The target was thiamine phosphate synthase from Weissella confusa.

Target sequence: MTFKAEQLASTLVIGSQYVDDVAGFVAQAVKAGVSMVILNEAQLTGVEKQNLAEYIRDVTRTADVAFMIADDVALAAAVGADGVYITAIVTK

Starting minibinder sequence: DTYLKTTLVFPIEDNVYLYIDAIIDGDNLHIAVIVKDENYPDELFAETVTLKVYPDAKDDPLKQLQKPEDVKIIQEMADKAYEKYLARKAARQ

Backbone model:
Amino acid sequence: MTFKAEQLASTLVIGSQYVDDVAGFVAQAVKAGVSMVILNEAQLTGVEKQNLAEYIRDVTRTADVAFMIADDVALAAAVGADGVYITAIVTK
Amino acid sequence: DTYLKTTLVFPIEDNVYLYIDAIIDGDNLHIAVIVKDENYPDELFAETVTLKVYPDAKDDPLKQLQKPEDVKIIQEMADKAYEKYLARKAARQ
């Protein structure tokens, strides 16, 4: 089984709604030794979002850092992300 | 009254996925680790646990899933769920 739970130990959630330079921030976090990057992108769409996801996939793959995409299953498949992250508020 | 639910989905083999569901309900964190082969959608192989939520993770289950002792529990749950899947797969042959 390829799943290793230790990849959860130091997780960065990032997107352009959080920082101006997502790519640069991810490069710094990878150098600092995070175990996982989750792209939760709320502003970019289409080609711009795919280009960002492809960049992050390349950086994380090179450093053996896990990469997940929030909600966007098709994009996760397209760039070969390691998984999908979903958060929901459930009302009783 | 609301719960916060987080799901992580990992492809682990062709058509086989590992899900981690984490729900915060008051002081309780409910975790399920589920292995599912999409070729057999009615079969799932799960391990579940209820833990006490840490104060710093009440707003985000991911904060608790990152803690070393919980990472270890999740790995054990994933190994057990996968073993159940393998046993079922072997029984089909």

All structures and effects on binding described here came from computational prediction, not from laboratory measurement.

## Step 1: Gln66Asn

The starting design served as the first template, the best design so far, on which mutations were made. In its first helix, Gln66 lay against target Leu8 and Ala9. Shortening it to asparagine was expected to make little difference, and the template was unchanged. Asn66 reached only Ala9, suggesting that the contact with target Leu8 was dispensable here.

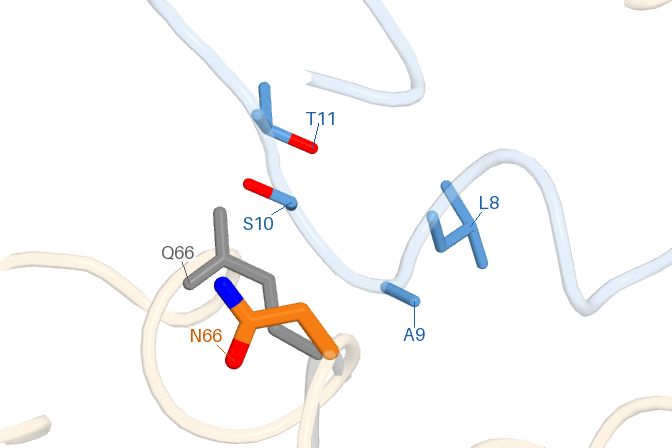
Gln66Asn, with the old side chain in gray, the new one in orange, and target Leu8, Ala9, Ser10 and Thr11 in blue. Each close-up shows one of several predicted models, with close polar atoms joined by dashes; the description keeps to bonds found in a majority of the models.

## Step 2: Leu8Ile

Binder Leu8, on the first strand, rested against target Met68 and Tyr85. Its mutation to isoleucine was expected to hurt and was dropped. Ile8 kept Tyr85 but lost Met68, although binder Val9 gained contact with target Val84. Branching closer to the backbone probably suited this site less well.

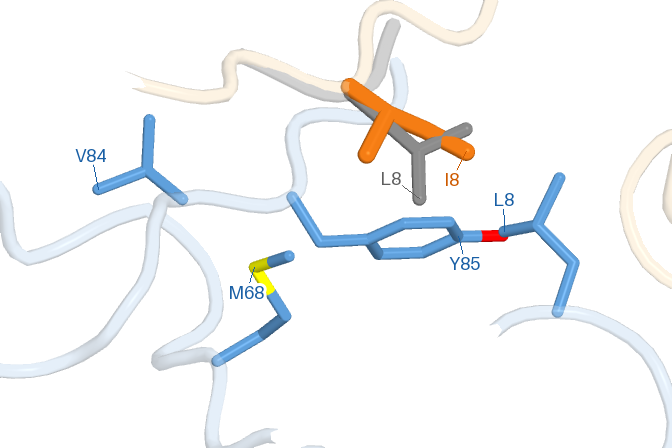
Binder Leu8Ile near target Met68, Val84 and Tyr85.

## Step 3: Phe10Asn and Val71Arg

Phe10, on the binder's first strand, touched target Phe3, Met36 and Met68, while Val71, in its second helix, touched target Ala5 and Glu6. Together, Phe10Asn and Val71Arg were expected to hurt, so neither was kept. Asn10 retained only Phe3, and binder Leu8 also lost Met68, while Arg71 met target Ala5, Leu8 and Ala9. Removing an aromatic ring from a hydrophobic patch was a plausible cause, but the arginine may have contributed.

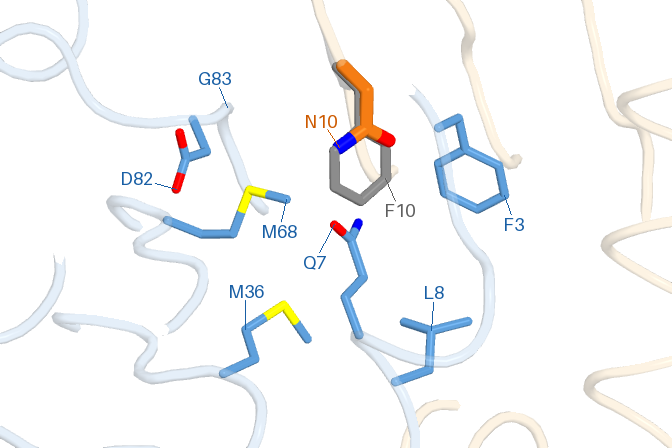
Phe10Asn among target residues including Phe3, Met36 and Met68.

## Step 4: Gln66Met

Binder Gln66, beside target Leu8 and Ala9, was next changed to methionine. This mutation was expected to help, and it entered the template. Met66 gave up target Leu8 and lay along Ala9, Ser10 and Thr11. A flexible, nonpolar side chain may have settled on this stretch more easily than either amide, whose polar end favors water.

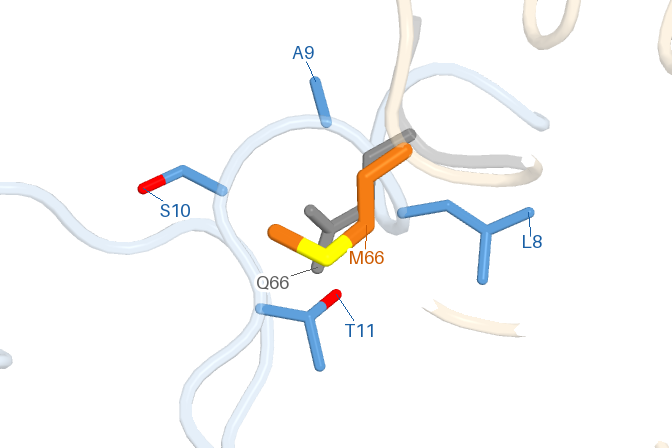
Gln66Met beside target Leu8, Ala9, Ser10 and Thr11.

## Step 5: Lys5Met

On the binder's first strand, Lys5 formed a backbone hydrogen bond with target Ala88 and leaned on Val90. Methionine left predicted binding about the same and was not adopted. The hydrogen bond survived, but the Val90 contact disappeared, as did that between binder Leu4 and target Thr87. Those losses apparently cost little.

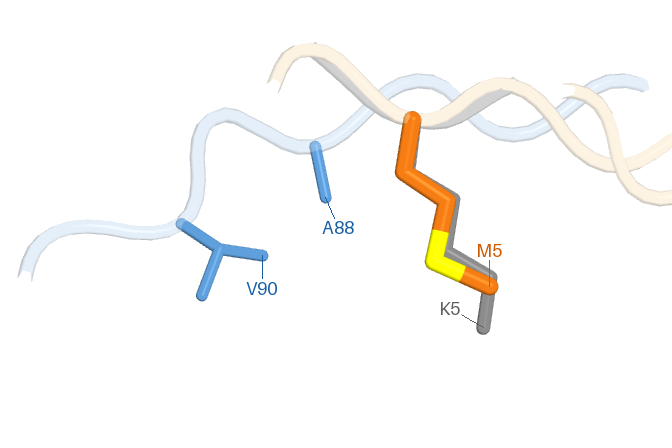
Lys5Met opposite target Ala88 and Val90.

## Step 6: Phe10Tyr

Phe10Tyr added a hydroxyl to the binder ring that contacted target Phe3, Met36 and Met68. The addition was expected to hurt, and phenylalanine stayed. Tyr10 still met Phe3 and Met68, but no longer Met36. Both replacements at this position brought polar atoms into a hydrophobic patch, which probably accommodated them poorly.

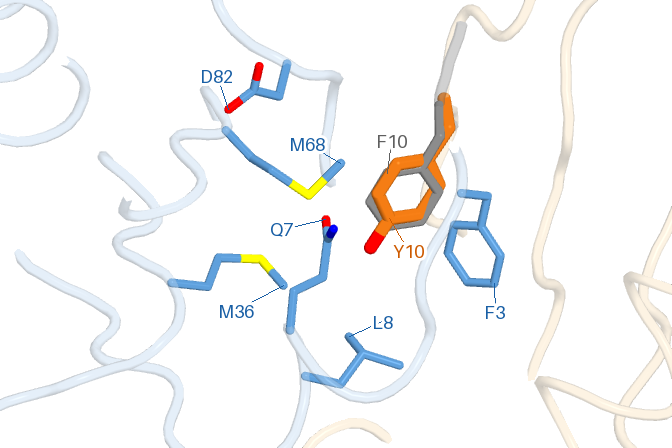
Phe10Tyr with nearby target residues including Phe3, Met36 and Met68.

## Step 7: Ile74Trp

Ile74, in the binder's second helix, sat against target Phe3 and Ala5. Tryptophan in its place was expected to hurt and was rejected. Trp74 only grazed target Ala5 and Leu8. Elsewhere, binder Asp60 gained a hydrogen bond to target Tyr85 and binder Val71 reached target Ala9, but binder Met66 lost target Ser10. The bulky ring seemed to shift the interface instead of filling it.

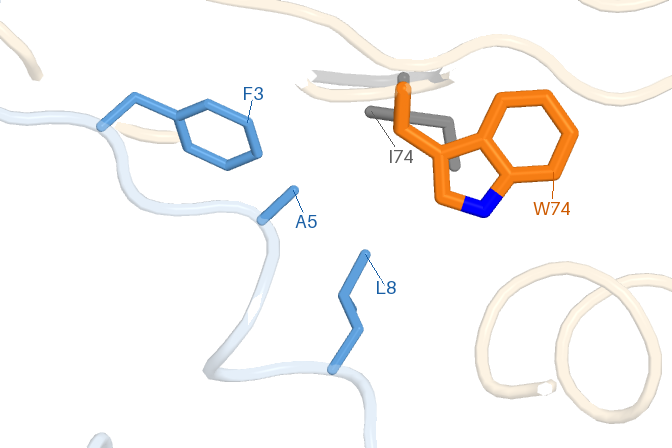
Ile74Trp facing target Phe3, Ala5 and Leu8.

## Step 8: Leu4Glu and Val71Ile

In the binder, Leu4 on the first strand touched target Thr87, and Val71 touched target Ala5 and Glu6. The combination of Leu4Glu and Val71Ile was expected to help, and both joined the template. Glu4 still met Thr87, while Ile71 added target Leu8 and Ala9 to the valine's contacts. Fuller nonpolar packing against that target helix was a likely explanation, though neither mutation was tested alone.

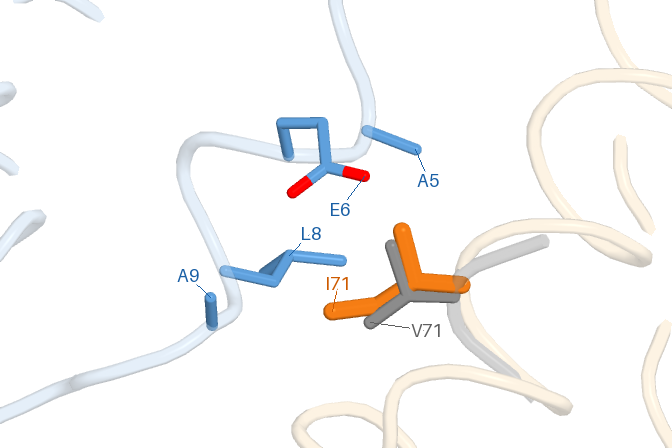
Val71Ile beside target Ala5, Glu6, Leu8 and Ala9.

## Step 9: Leu44Glu

Leu44 occupied a binder loop and had no lasting contact with the target. Replacing it with glutamate was expected to help, so the mutation was carried forward. Glu44 made no stable contact either, leaving the gain unexplained by the interface. A charged residue may simply have suited the loop better than a greasy one.

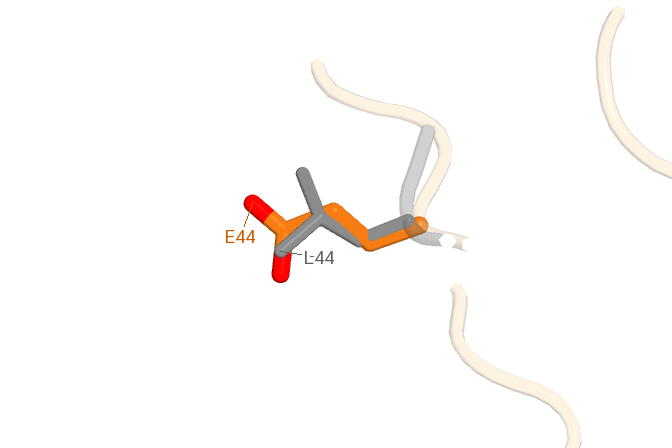
Leu44Glu, with no target residue near enough to be shown.

## Step 10: Tyr3Ser and Leu8Val

Along the binder's first strand, Tyr3 shared a backbone hydrogen bond with target Val90 and lay against Lys92, while binder Leu8 touched target Met68 and Tyr85. Shrinking them to serine and valine, respectively, was expected to hurt badly, and the template stood. Ser3 kept the hydrogen bond but lost Lys92, and Val8 lost Tyr85, which binder Leu62 now touched. Backbone pairing probably could not replace the missing side-chain packing, although each mutation's share was unknown.

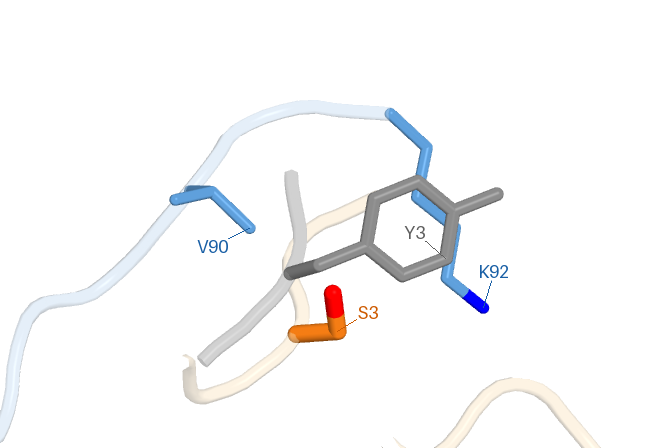
Tyr3Ser opposite target Val90 and Lys92.

## Step 11: Ile71Ser

Binder Ile71, which covered target Ala5, Glu6, Leu8 and Ala9, was mutated to serine. Because this was expected to hurt, isoleucine remained. Ser71 formed a hydrogen bond to the backbone of Ala5 but surrendered the packing. Such a bond must compete with water, and it was probably poor compensation for the nonpolar surface lost.

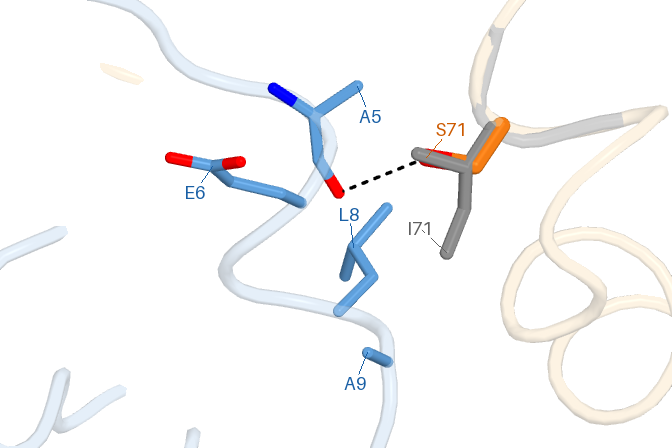
Ile71Ser next to target Ala5, Glu6, Leu8 and Ala9.

## Step 12: Lys5Tyr

Tyrosine was substituted for binder Lys5, which paired with the backbone of target Ala88 and touched Val90. The mutation was expected to hurt and was discarded. Tyr5 kept only the backbone bond. Binder Glu4 and Val9 lost their packing with target Thr87 and Val84, while binder Leu18 and Leu62 gained target Met1 and Tyr85. Since methionine had lost Val90 without penalty, a wider disturbance of the strand was the likelier cause.

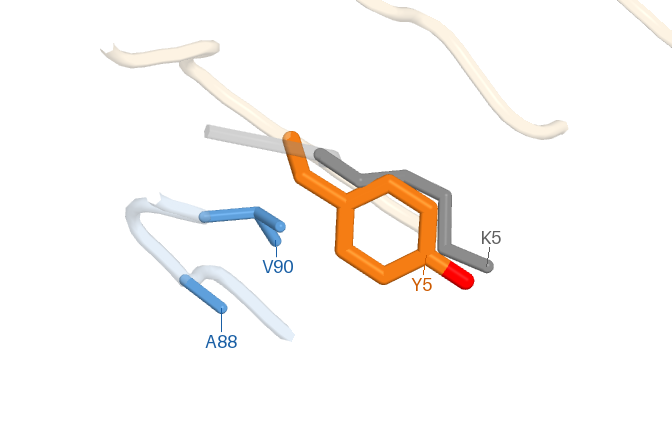
Lys5Tyr opposite target Ala88 and Val90.

## Step 13: Asp70Asn

Asp70, in the binder's second helix, made no persistent contact with the target. Exchanging it for neutral asparagine was expected to help, and the variant became the template. Asn70 also stayed out of regular contact. Binder Thr2 gained target Val90 and binder Leu62 gained target Tyr85, while binder Met66 lost target Ala9. Removing the charge may have acted indirectly, but these shifts gave no clear explanation.

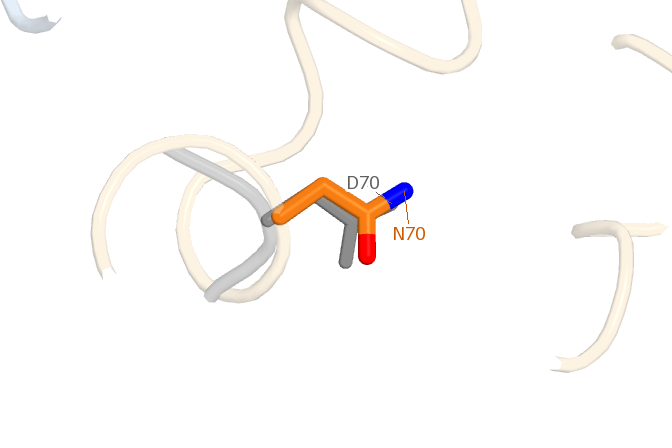
Asp70Asn, with no target residue close enough to appear.

## Step 14: Ala78Ser

Farther along the same binder helix, Ala78 touched target Phe3. Serine here was expected neither to help nor to hurt, and alanine was retained. Ser78 made the same contact, presumably because it was small enough to fit much the same space.

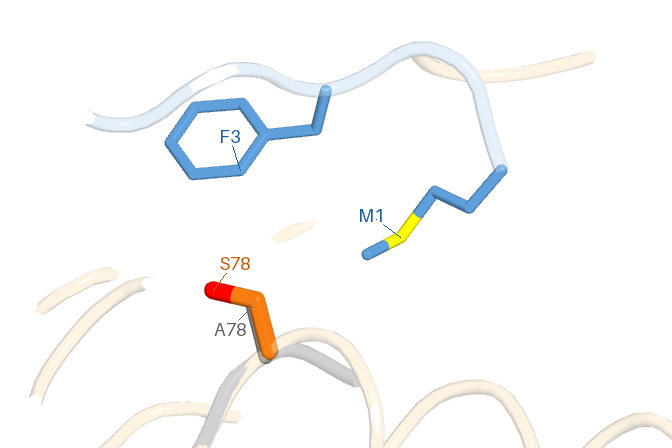
Ala78Ser near target Met1 and Phe3.

## Step 15: Val9Leu and Ile71Lys

Val9, on the binder's first strand, both touched target Val84 and hydrogen-bonded to its backbone. Binder Ile71 now lay on target Ala5, Leu8 and Ala9. Introducing Val9Leu with Ile71Lys was expected to hurt severely, and both were abandoned. Leu9 kept only the backbone bond, and Lys71 touched just Ala5 and Glu6. Binder Gln75 lost its hydrogen bond to the backbone of target Phe3, though binder Ile74 gained contact with that residue. Poorer packing at either mutated site could have been responsible.

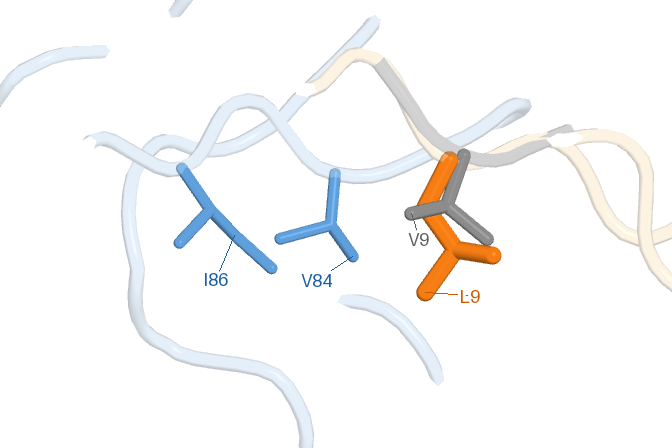
Val9Leu beside target Val84 and Ile86.

## Step 16: Ile71Pro

Binder Ile71, still against target Ala5, Leu8 and Ala9, was changed to proline. The change was expected to hurt and was not kept. Pro71 merely brushed target Ala5, Glu6 and Ala9. Its compact ring probably lacked isoleucine's reach, and its missing backbone amide hydrogen may also have unsettled the helix.

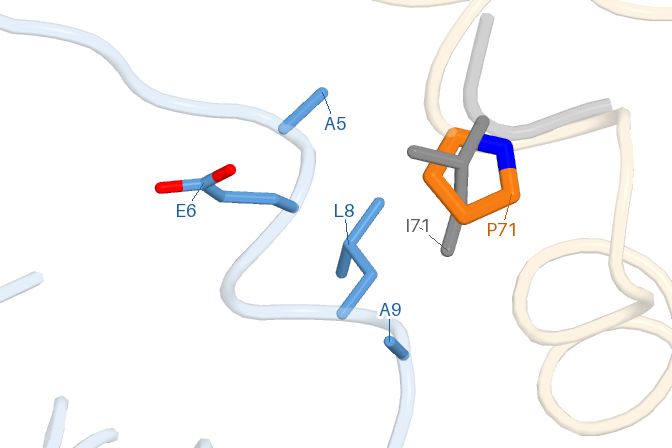
Ile71Pro facing target Ala5, Glu6, Leu8 and Ala9.

## Step 17: Thr2Ser

At the start of the binder's first strand, Thr2 contacted target Ile89 and Val90. With serine there, predicted binding was essentially unchanged, so threonine stayed. Ser2 touched target Thr91 instead, suggesting that this end of the strand could trade neighbors at little cost.

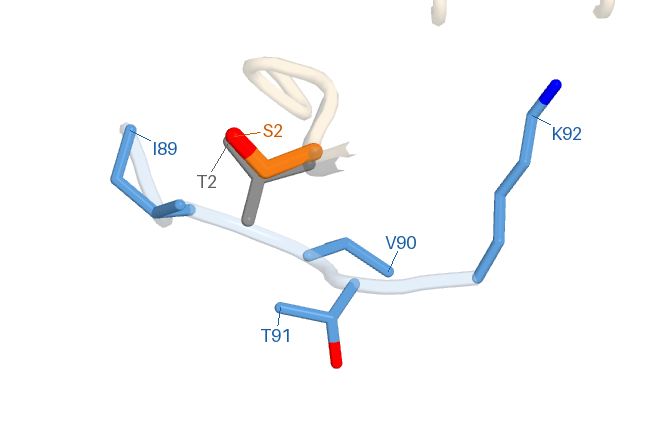
Thr2Ser alongside target Ile89, Val90, Thr91 and Lys92.

## Step 18: Asp79Val

Asp79, in the binder's second helix, had only glancing contact with target Met1. No appreciable effect was expected from its mutation to valine, which was not adopted. Val79 likewise skimmed Met1, so the position was probably too peripheral for the change to matter.

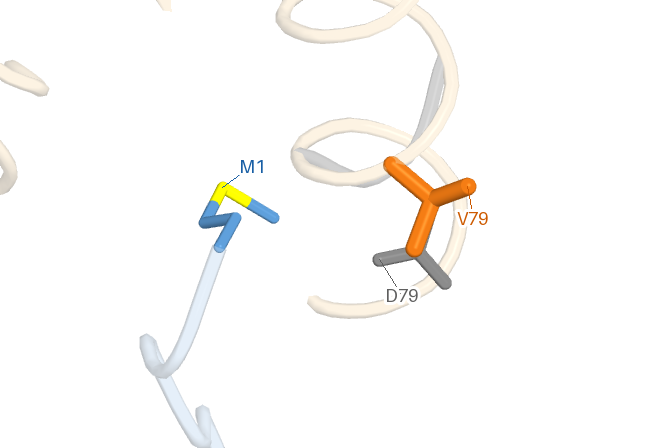
Asp79Val near target Met1.

## The resulting design

The best design carried Leu4Glu, Leu44Glu, Gln66Met, Asp70Asn and Val71Ile. Together these mutations were expected to help greatly relative to the starting design, and the interface was predicted with confidence.

Final sequence: DTYEKTTLVFPIEDNVYLYIDAIIDGDNLHIAVIVKDENYPDEEFAETVTLKVYPDAKDDPLKQLMKPENIKIIQEMADKAYEKYLARKAARQ

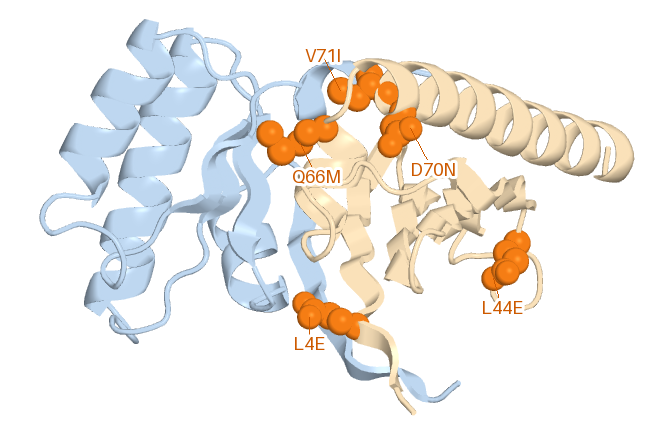
The final complex, with the target in pale blue, the binder in pale orange and the mutated side chains as orange spheres.

## What the predictions favored

The predictions favored a binder strand paired with the target's Val84 to Lys92 segment through the backbones of binder residues 1, 3, 5, 7 and 9, with a salt bridge from binder Asp25 to target Lys92. On that strand, position 10 called for a nonpolar aromatic ring against target Phe3, Met36 and Met68, and position 8 for leucine, which spanned target Met68 and Tyr85. Binder Tyr3 and Val9 also seemed worth keeping, although each was changed only alongside another mutation.

On the binder's helices, medium-sized nonpolar side chains fared best: methionine at 66 against target Ser10 and Thr11, isoleucine at 71 against target Ala5, Leu8 and Ala9, and isoleucine at 74 beside target Ala5. Away from the interface, binder Glu44 and Asn70 were favored for uncertain reasons, while positions 2, 78 and 79 tolerated the substitutions tried.

The binder changes to avoid, according to the predictions, were polar groups at 10, beta-branched residues at 8, bulky aromatic rings at 5 or 74, and serine or proline at 71. Long, positively charged residues at 71 were also suspect, though they appeared only in paired mutations.